# Fitting a minibinder to a charged helix of ribosomal protein bL9

An exposed helix rich in glutamate and arginine gives a binder little nonpolar surface to bury, and any salt bridge made with it must compete with water. That was the problem posed by this site on bacterial large ribosomal subunit protein bL9. Nothing was measured experimentally; all structures and binding effects were computational predictions.

Target sequence: MKVVLRSDVEGVGYKGDIVDISDGFAQNRLIPQGLAFKATPGAEREAERMRNSRELKAAEERSVAEEMAARLTEKSITISMNAGEGGKLFGSVTTSDIATALETQANVTLNRKDLQLSETIKEVGSYEVMARPHPDVEFSVAIEVVADSE

Starting binder sequence: GESREERVRRLYRDRRRVLRLLAEYLETGDPRLEKEMLRILRKYGVPPDLESALRKIFTQKDPEVRAAYIRLFIRQLAEFVSEAAERIRREGQ

The 93-residue minibinder laid its first and fourth helices along the target helix, reaching the loop beyond it. Each variant was compared with the parent sequence, meaning the best design up to that point.

## Ala67 to His and Ser82 to Arg

Both changes lay in the binder's fourth helix, where Ala67 only grazed target Glu48 and Asn52, and Ser82 had no lasting partner. The calculation favored the variant, which became the parent sequence.

His67 lay against target Arg51 and Glu55 and hydrogen bonded to the glutamate, while Arg82 found no stable contact. Elsewhere, binder Glu64 paired with target Arg51, binder Glu5 left target Thr73 and Glu74 for Lys75, and binder Arg89 bonded to the backbone of target Ala70. A polar ring spanning a gap that alanine left open was a plausible explanation, although neither change was tested alone.

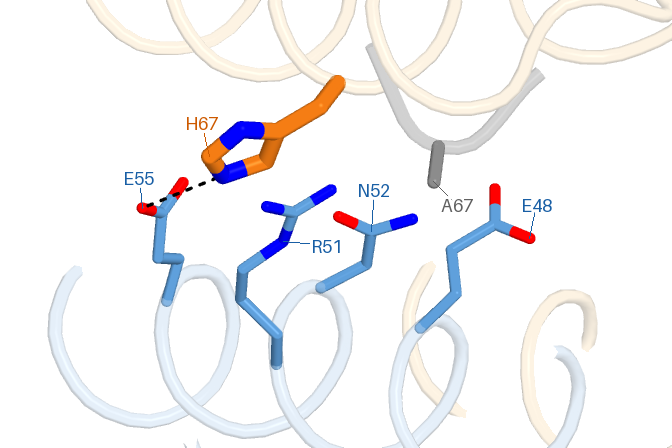
Binder Ala67 to His beside target Glu48, Arg51, Asn52 and Glu55, with the old side chain gray, the new one orange and target residues blue. Each close-up shows one of several predicted models, with close polar atoms joined by dashes; only those that persist from model to model count as bonds in the text.

## Ala23 to Lys and Arg89 to Asn

Ala23, in the binder's first helix, touched target Leu56. Arg89, in the fourth, rested on target Thr73 and bonded to the Ala70 backbone. Predicted binding was much stronger, and both changes were carried forward.

Lys23 reached target Ser53 as well as Leu56, and Asn89 kept the backbone bond while giving up Thr73. Binder Glu5 gained a salt bridge to target Arg71, and binder Arg16 a hydrogen bond to target Ser63. Lysine may have covered more surface, or a compact amide may have made the backbone bond at less cost in flexibility than arginine.

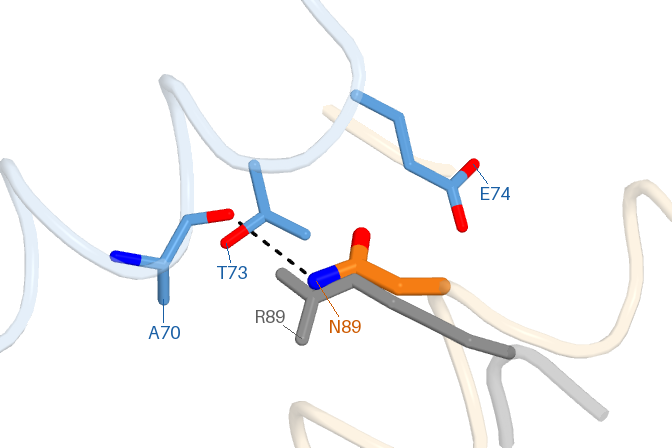
Binder Arg89 to Asn, with target Ala70, Thr73 and Glu74.

## Glu5 to Asp and Arg15 to Gln

In the binder's first helix, Glu5 formed salt bridges with target Arg71 and Lys75, while Arg15 touched target Ser63 and paired with Glu66. This variant was favored by the calculation and became the parent sequence.

Asp5 preserved the salt bridges, and Gln15 hydrogen bonded to target Ser63. Target Glu66 now paired with binder Arg82, despite the like charge of target Arg62 nearby, and binder Val8 settled against target Arg71. The shorter side chains perhaps allowed a closer fit without leaving those target charges unpaired.

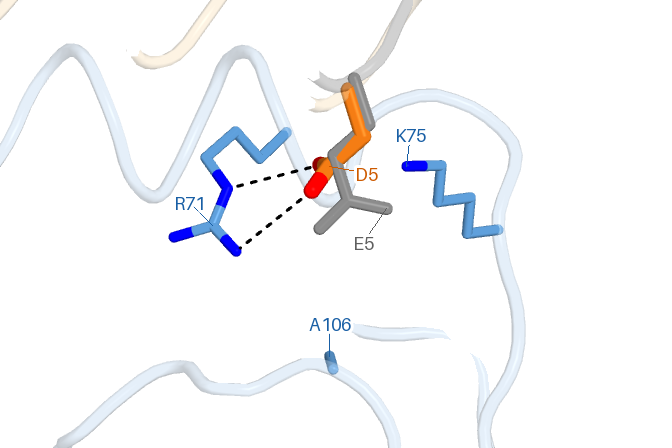
Binder Glu5 to Asp, with target Arg71, Lys75 and Ala106.

## Tyr12 to Phe and Lys23 to Ala

Tyr12, in the binder's first helix, lay across target Glu66, Glu67 and Ala70, and binder Lys23 touched target Leu56. Predicted binding was essentially unchanged, so the parent sequence stayed.

Phe12 covered the same residues, Ala23 only brushed target Leu56, and binder Arg82 lost its salt bridge. Neither the tyrosine hydroxyl nor the lysine appeared essential. This hinted that Asn89 had mattered more than Lys23 in their joint gain, without isolating it.

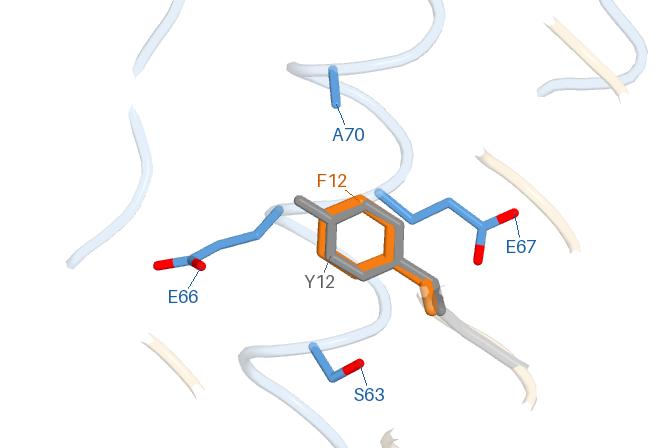
Binder Tyr12 to Phe, with target Ser63, Glu66, Glu67 and Ala70.

## Arg9 to Ser and Tyr12 to Phe

Binder Arg9 leaned against the like-charged target Arg71, one helical turn from where binder Tyr12 covered target Glu66, Glu67 and Ala70. The calculation showed no clear preference, and neither change was kept.

Ser9 hydrogen bonded to target Glu67 and Arg71, and Phe12 again preserved the ring contacts. However, binder Asp5 lost its bridge to target Arg71, which may have offset the new bonds and the relief of repulsion.

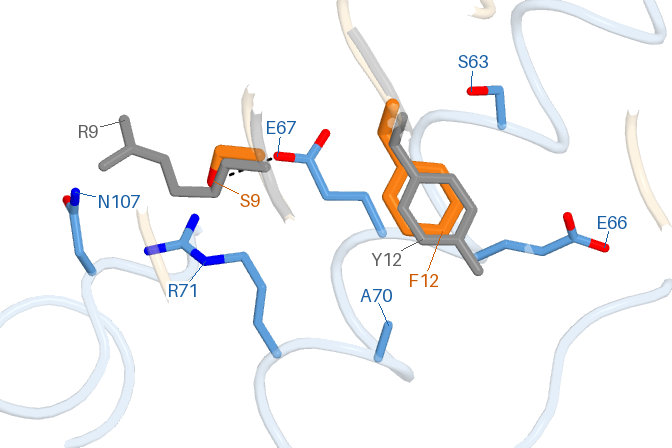
Binder Arg9 to Ser and Tyr12 to Phe, with target Ser63, Glu66, Glu67, Ala70 and Arg71.

## Asp5 to Trp and Gln15 to Asn

Binder Asp5 paired with target Arg71 and Lys75, and binder Gln15 bonded to target Ser63. The variant had weaker predicted binding and was set aside.

Trp5 lay against target Arg71 but could not replace the salt bridges, and binder Val8 and Arg9 lost their packing against that arginine. Asn15 kept the serine bond. Trading an acid for a bulky ring at a basic patch was the likelier cause, and new contacts from the binder's C-terminal end to target Thr73 and Glu74 apparently did not compensate.

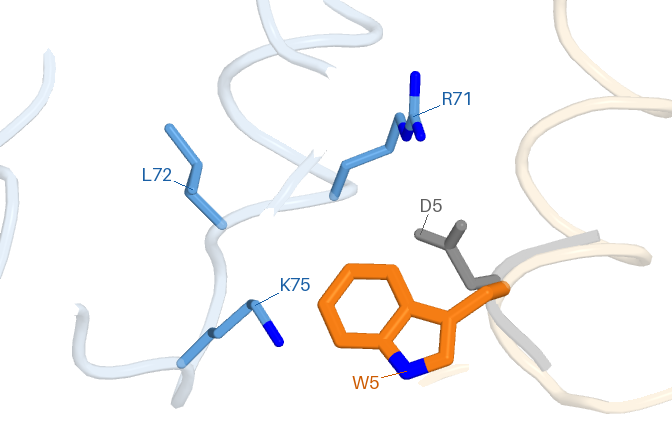
Binder Asp5 to Trp, with target Arg71, Leu72 and Lys75.

## Gln15 to Met and Arg71 to His

Binder Gln15 hydrogen bonded to target Ser63, while the binder's own Arg71, in its fourth helix, rested against target Glu55. The calculation disfavored this pair, leaving the parent sequence in place.

Met15 made no lasting contact and His71 scarcely reached target Glu55, although binder His67 gained a bond to target Asn52. Methionine is a poor partner for a serine hydroxyl, so the lost hydrogen bond may have been costly, but the reduced contact at binder position 71 could also have contributed.

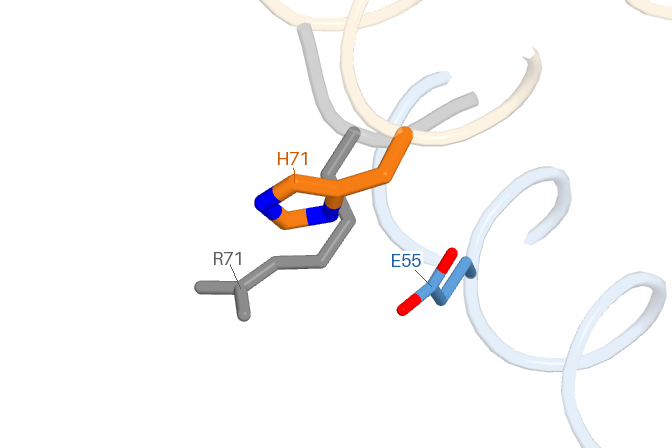
Binder Arg71 to His, with target Glu55.

## Arg20 to Lys and Pro63 to His

Arg20, in the binder's first helix, formed a salt bridge with target Glu60, and Pro63, in the fourth, touched target Glu48. Little changed in predicted binding, and the variant was not adopted.

Lys20 still touched target Glu60 but without the bridge, whereas His63 added a hydrogen bond to target Glu48. The loss and gain may have cancelled, or both interactions may have been worth little in competition with water.

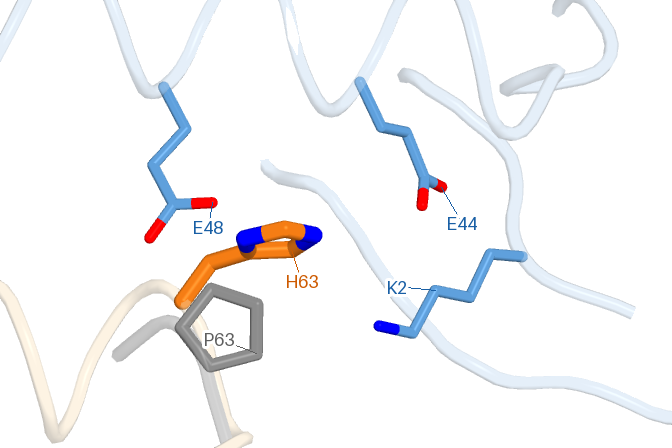
Binder Pro63 to His, with target Lys2, Glu44 and Glu48.

## Arg20 to Leu and Ile70 to Leu

Binder Arg20 paired with target Glu60, and Ile70, in the binder's fourth helix, contacted target Asn52. The variant came out level with the parent sequence, which was retained.

Leu20 had no stable partner, but Leu70 reached target Leu56 as well as Asn52. Binder Leu19 shifted from target Glu60 toward Leu56, and binder Leu26 met target Asn52. Extra nonpolar contact possibly made up for the missing salt bridge.

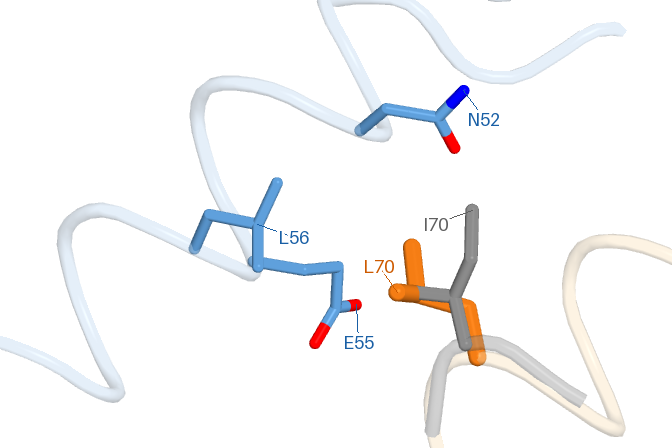
Binder Ile70 to Leu, with target Asn52, Glu55 and Leu56.

## Leu26 to Met and Arg82 to Lys

Leu26, in the binder's first helix, skimmed target Arg49, Asn52 and Leu56, while binder Arg82 paired with target Glu66 close to Arg62. These changes were neither favored nor disfavored, and were dropped.

Met26 made firmer contact with target Asn52, and Lys82 no longer engaged the target. An attraction and a repulsion disappeared together, which might explain why the Arg82 bridge seemed expendable.

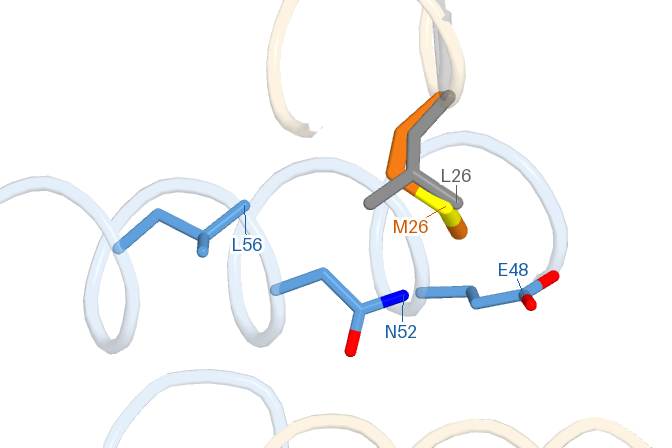
Binder Leu26 to Met, with target Glu48, Asn52 and Leu56.

## Leu19 to Ile and Pro63 to Val

Leu19, in the binder's first helix, sat against target Ala59 and Glu60, and binder Pro63 against target Glu48. Predicted binding held steady, and the parent sequence stood.

Ile19 kept those contacts and added target Leu56, while Val63 took over the proline's contact. Both changes preserved nonpolar character and approximate size, so they probably buried a similar amount of surface.

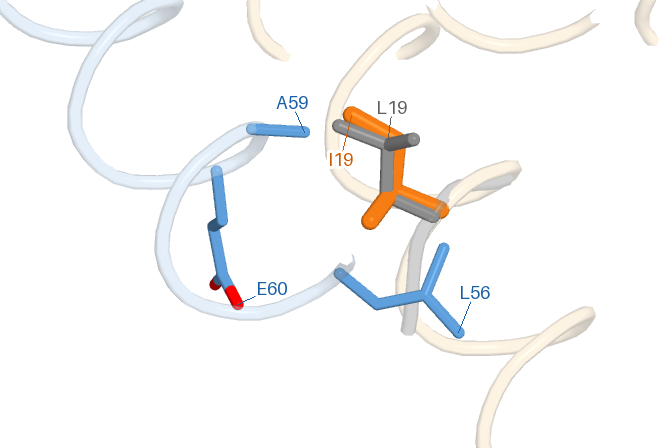
Binder Leu19 to Ile, with target Leu56, Ala59 and Glu60.

## Ile74 to Thr and Asn89 to Asp

In the binder's fourth helix, Ile74 nestled among target Glu55, Leu56 and Ala59, and Asn89 bonded to the backbone of target Ala70. The calculation strongly disfavored the variant, and it was discarded.

The binder could not be placed reliably on the target, so any explanation rested on the old contacts. Threonine would have put a smaller, polar group on the site's scarce nonpolar surface. Charged aspartate, unlike arginine or asparagine, could not have donated a side-chain hydrogen bond to a backbone carbonyl. Either change, or both, could have been responsible.

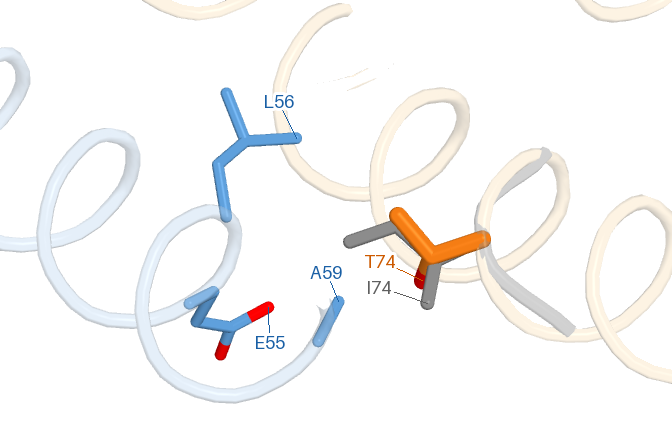
Binder Ile74 to Thr, with the variant laid onto the parent sequence's pose beside target Glu55, Leu56 and Ala59.

## Arg9 to Lys and Glu64 to Asp

Binder Arg9 lay against target Arg71, and Glu64, in the binder's fourth helix, paired with target Arg51. No clear difference emerged in predicted binding, so neither change was carried forward.

Lys9 kept both the contact and the like-charge proximity, and Asp64 kept the salt bridge. The backbone of binder Pro63 gained a bond to target Arg51, and binder Ile70 reached target Leu56. With charges conserved, the exact side-chain length seemed to matter little.

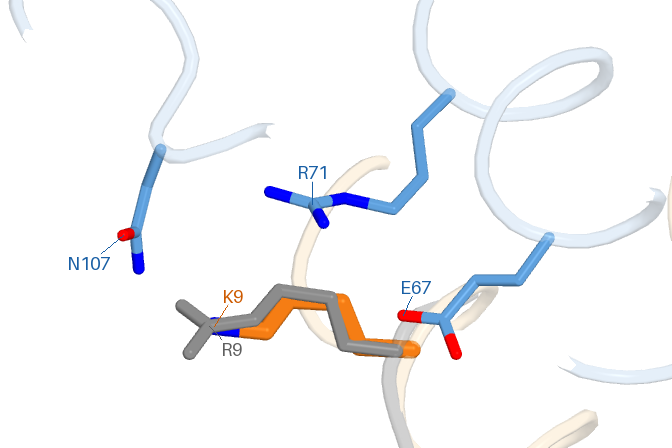
Binder Arg9 to Lys, with target Glu67, Arg71 and Asn107.

## His67 to Ser and Arg71 to His

Binder His67 touched target Arg51 and bonded to target Glu55, which binder Arg71 also contacted. The calculation rated the variant about equal to the parent sequence, which remained in place.

Ser67 hydrogen bonded to target Glu48 and Asn52, and His71 took over the bond to target Glu55. These gains may have balanced the loss of salt bridges from binder Glu64 and Arg66 and of the binder Pro63 contact. His71 had hardly reached the target when His67 was present, suggesting that its role depended on its neighbors.

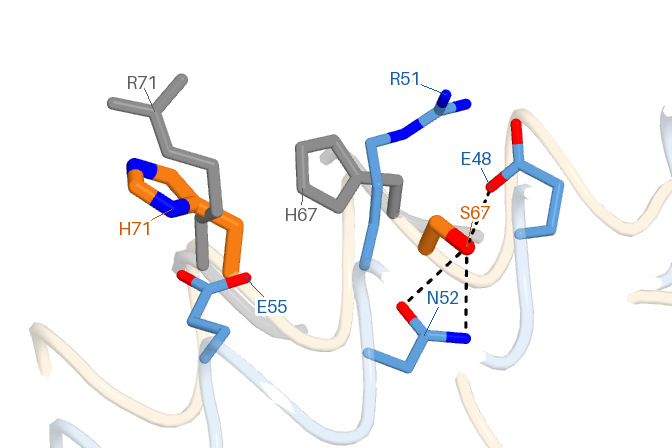
Binder His67 to Ser and Arg71 to His, with target Glu48, Arg51, Asn52 and Glu55.

## Lys23 to Glu and Glu27 to Tyr

In the binder's first helix, Lys23 touched target Leu56, and Glu27 had no regular partner. Predicted binding was about the same, and the changes were not kept.

Glu23 retained the leucine contact, bonded to target Ser53 and paired with target Lys57, but also approached the like-charged target Glu60. Tyr27 met target Arg49, and binder Leu26 and His67 engaged target Asn52. Repulsion may have offset these additions, though the contacts did not fully explain the lack of gain.

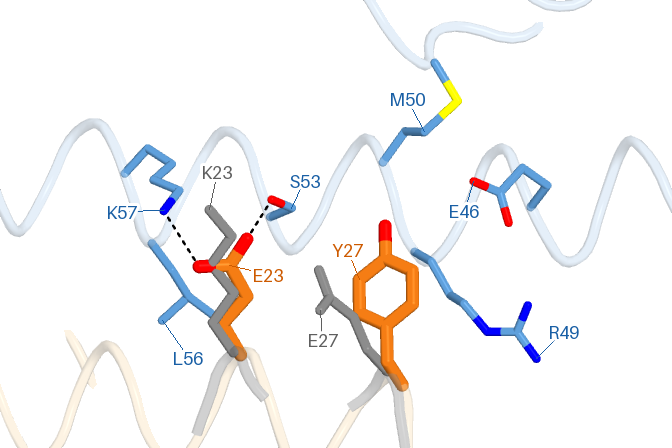
Binder Lys23 to Glu and Glu27 to Tyr, with target Arg49, Ser53, Leu56 and Lys57.

## The resulting design and what the target wants

The best design was the variant that introduced Glu5 to Asp and Arg15 to Gln, on top of Ala67 to His, Ser82 to Arg, Ala23 to Lys and Arg89 to Asn. Its predicted binding was much stronger than that of the starting binder, and its interface was modelled with confidence.

Final binder sequence: GESRDERVRRLYRDQRRVLRLLKEYLETGDPRLEKEMLRILRKYGVPPDLESALRKIFTQKDPEVRHAYIRLFIRQLAEFVREAAERINREGQ

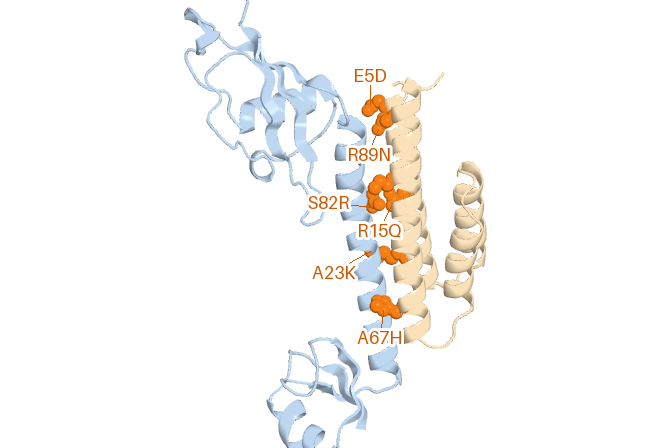
The whole final complex, with the target pale blue, the binder pale orange and side chains that differ from the start as orange spheres.

The predictions favored a nonpolar center flanked by matched polar groups, although the paired changes left each position's role an inference. At the center, binder Leu19, Leu22 and Ile74 covered target Leu56 and Ala59, and an aromatic ring at binder position 12 covered target Ala70. Around these, the favored binder had an acid at position 5 for target Arg71 and Lys75, an amide at 15 for target Ser63, and a compact hydrogen bond donor at 89 for the target Ala70 backbone. Binder Arg16, never varied, paired with target Glu67, and a histidine at binder position 67, or at 71 alongside Ser67, bonded to target Glu55.

Binder positions 9, 20, 23, 26, 27, 63 and 82 tolerated the substitutions tried, as did 19, 64 and 70 with conservative ones, but added contacts there brought no clear predicted gain. The predictions argued against combinations that put a bulky ring in place of the acid at binder position 5 or removed the hydrogen bond at 15, and most strongly against making 74 polar while taking away the donor at 89.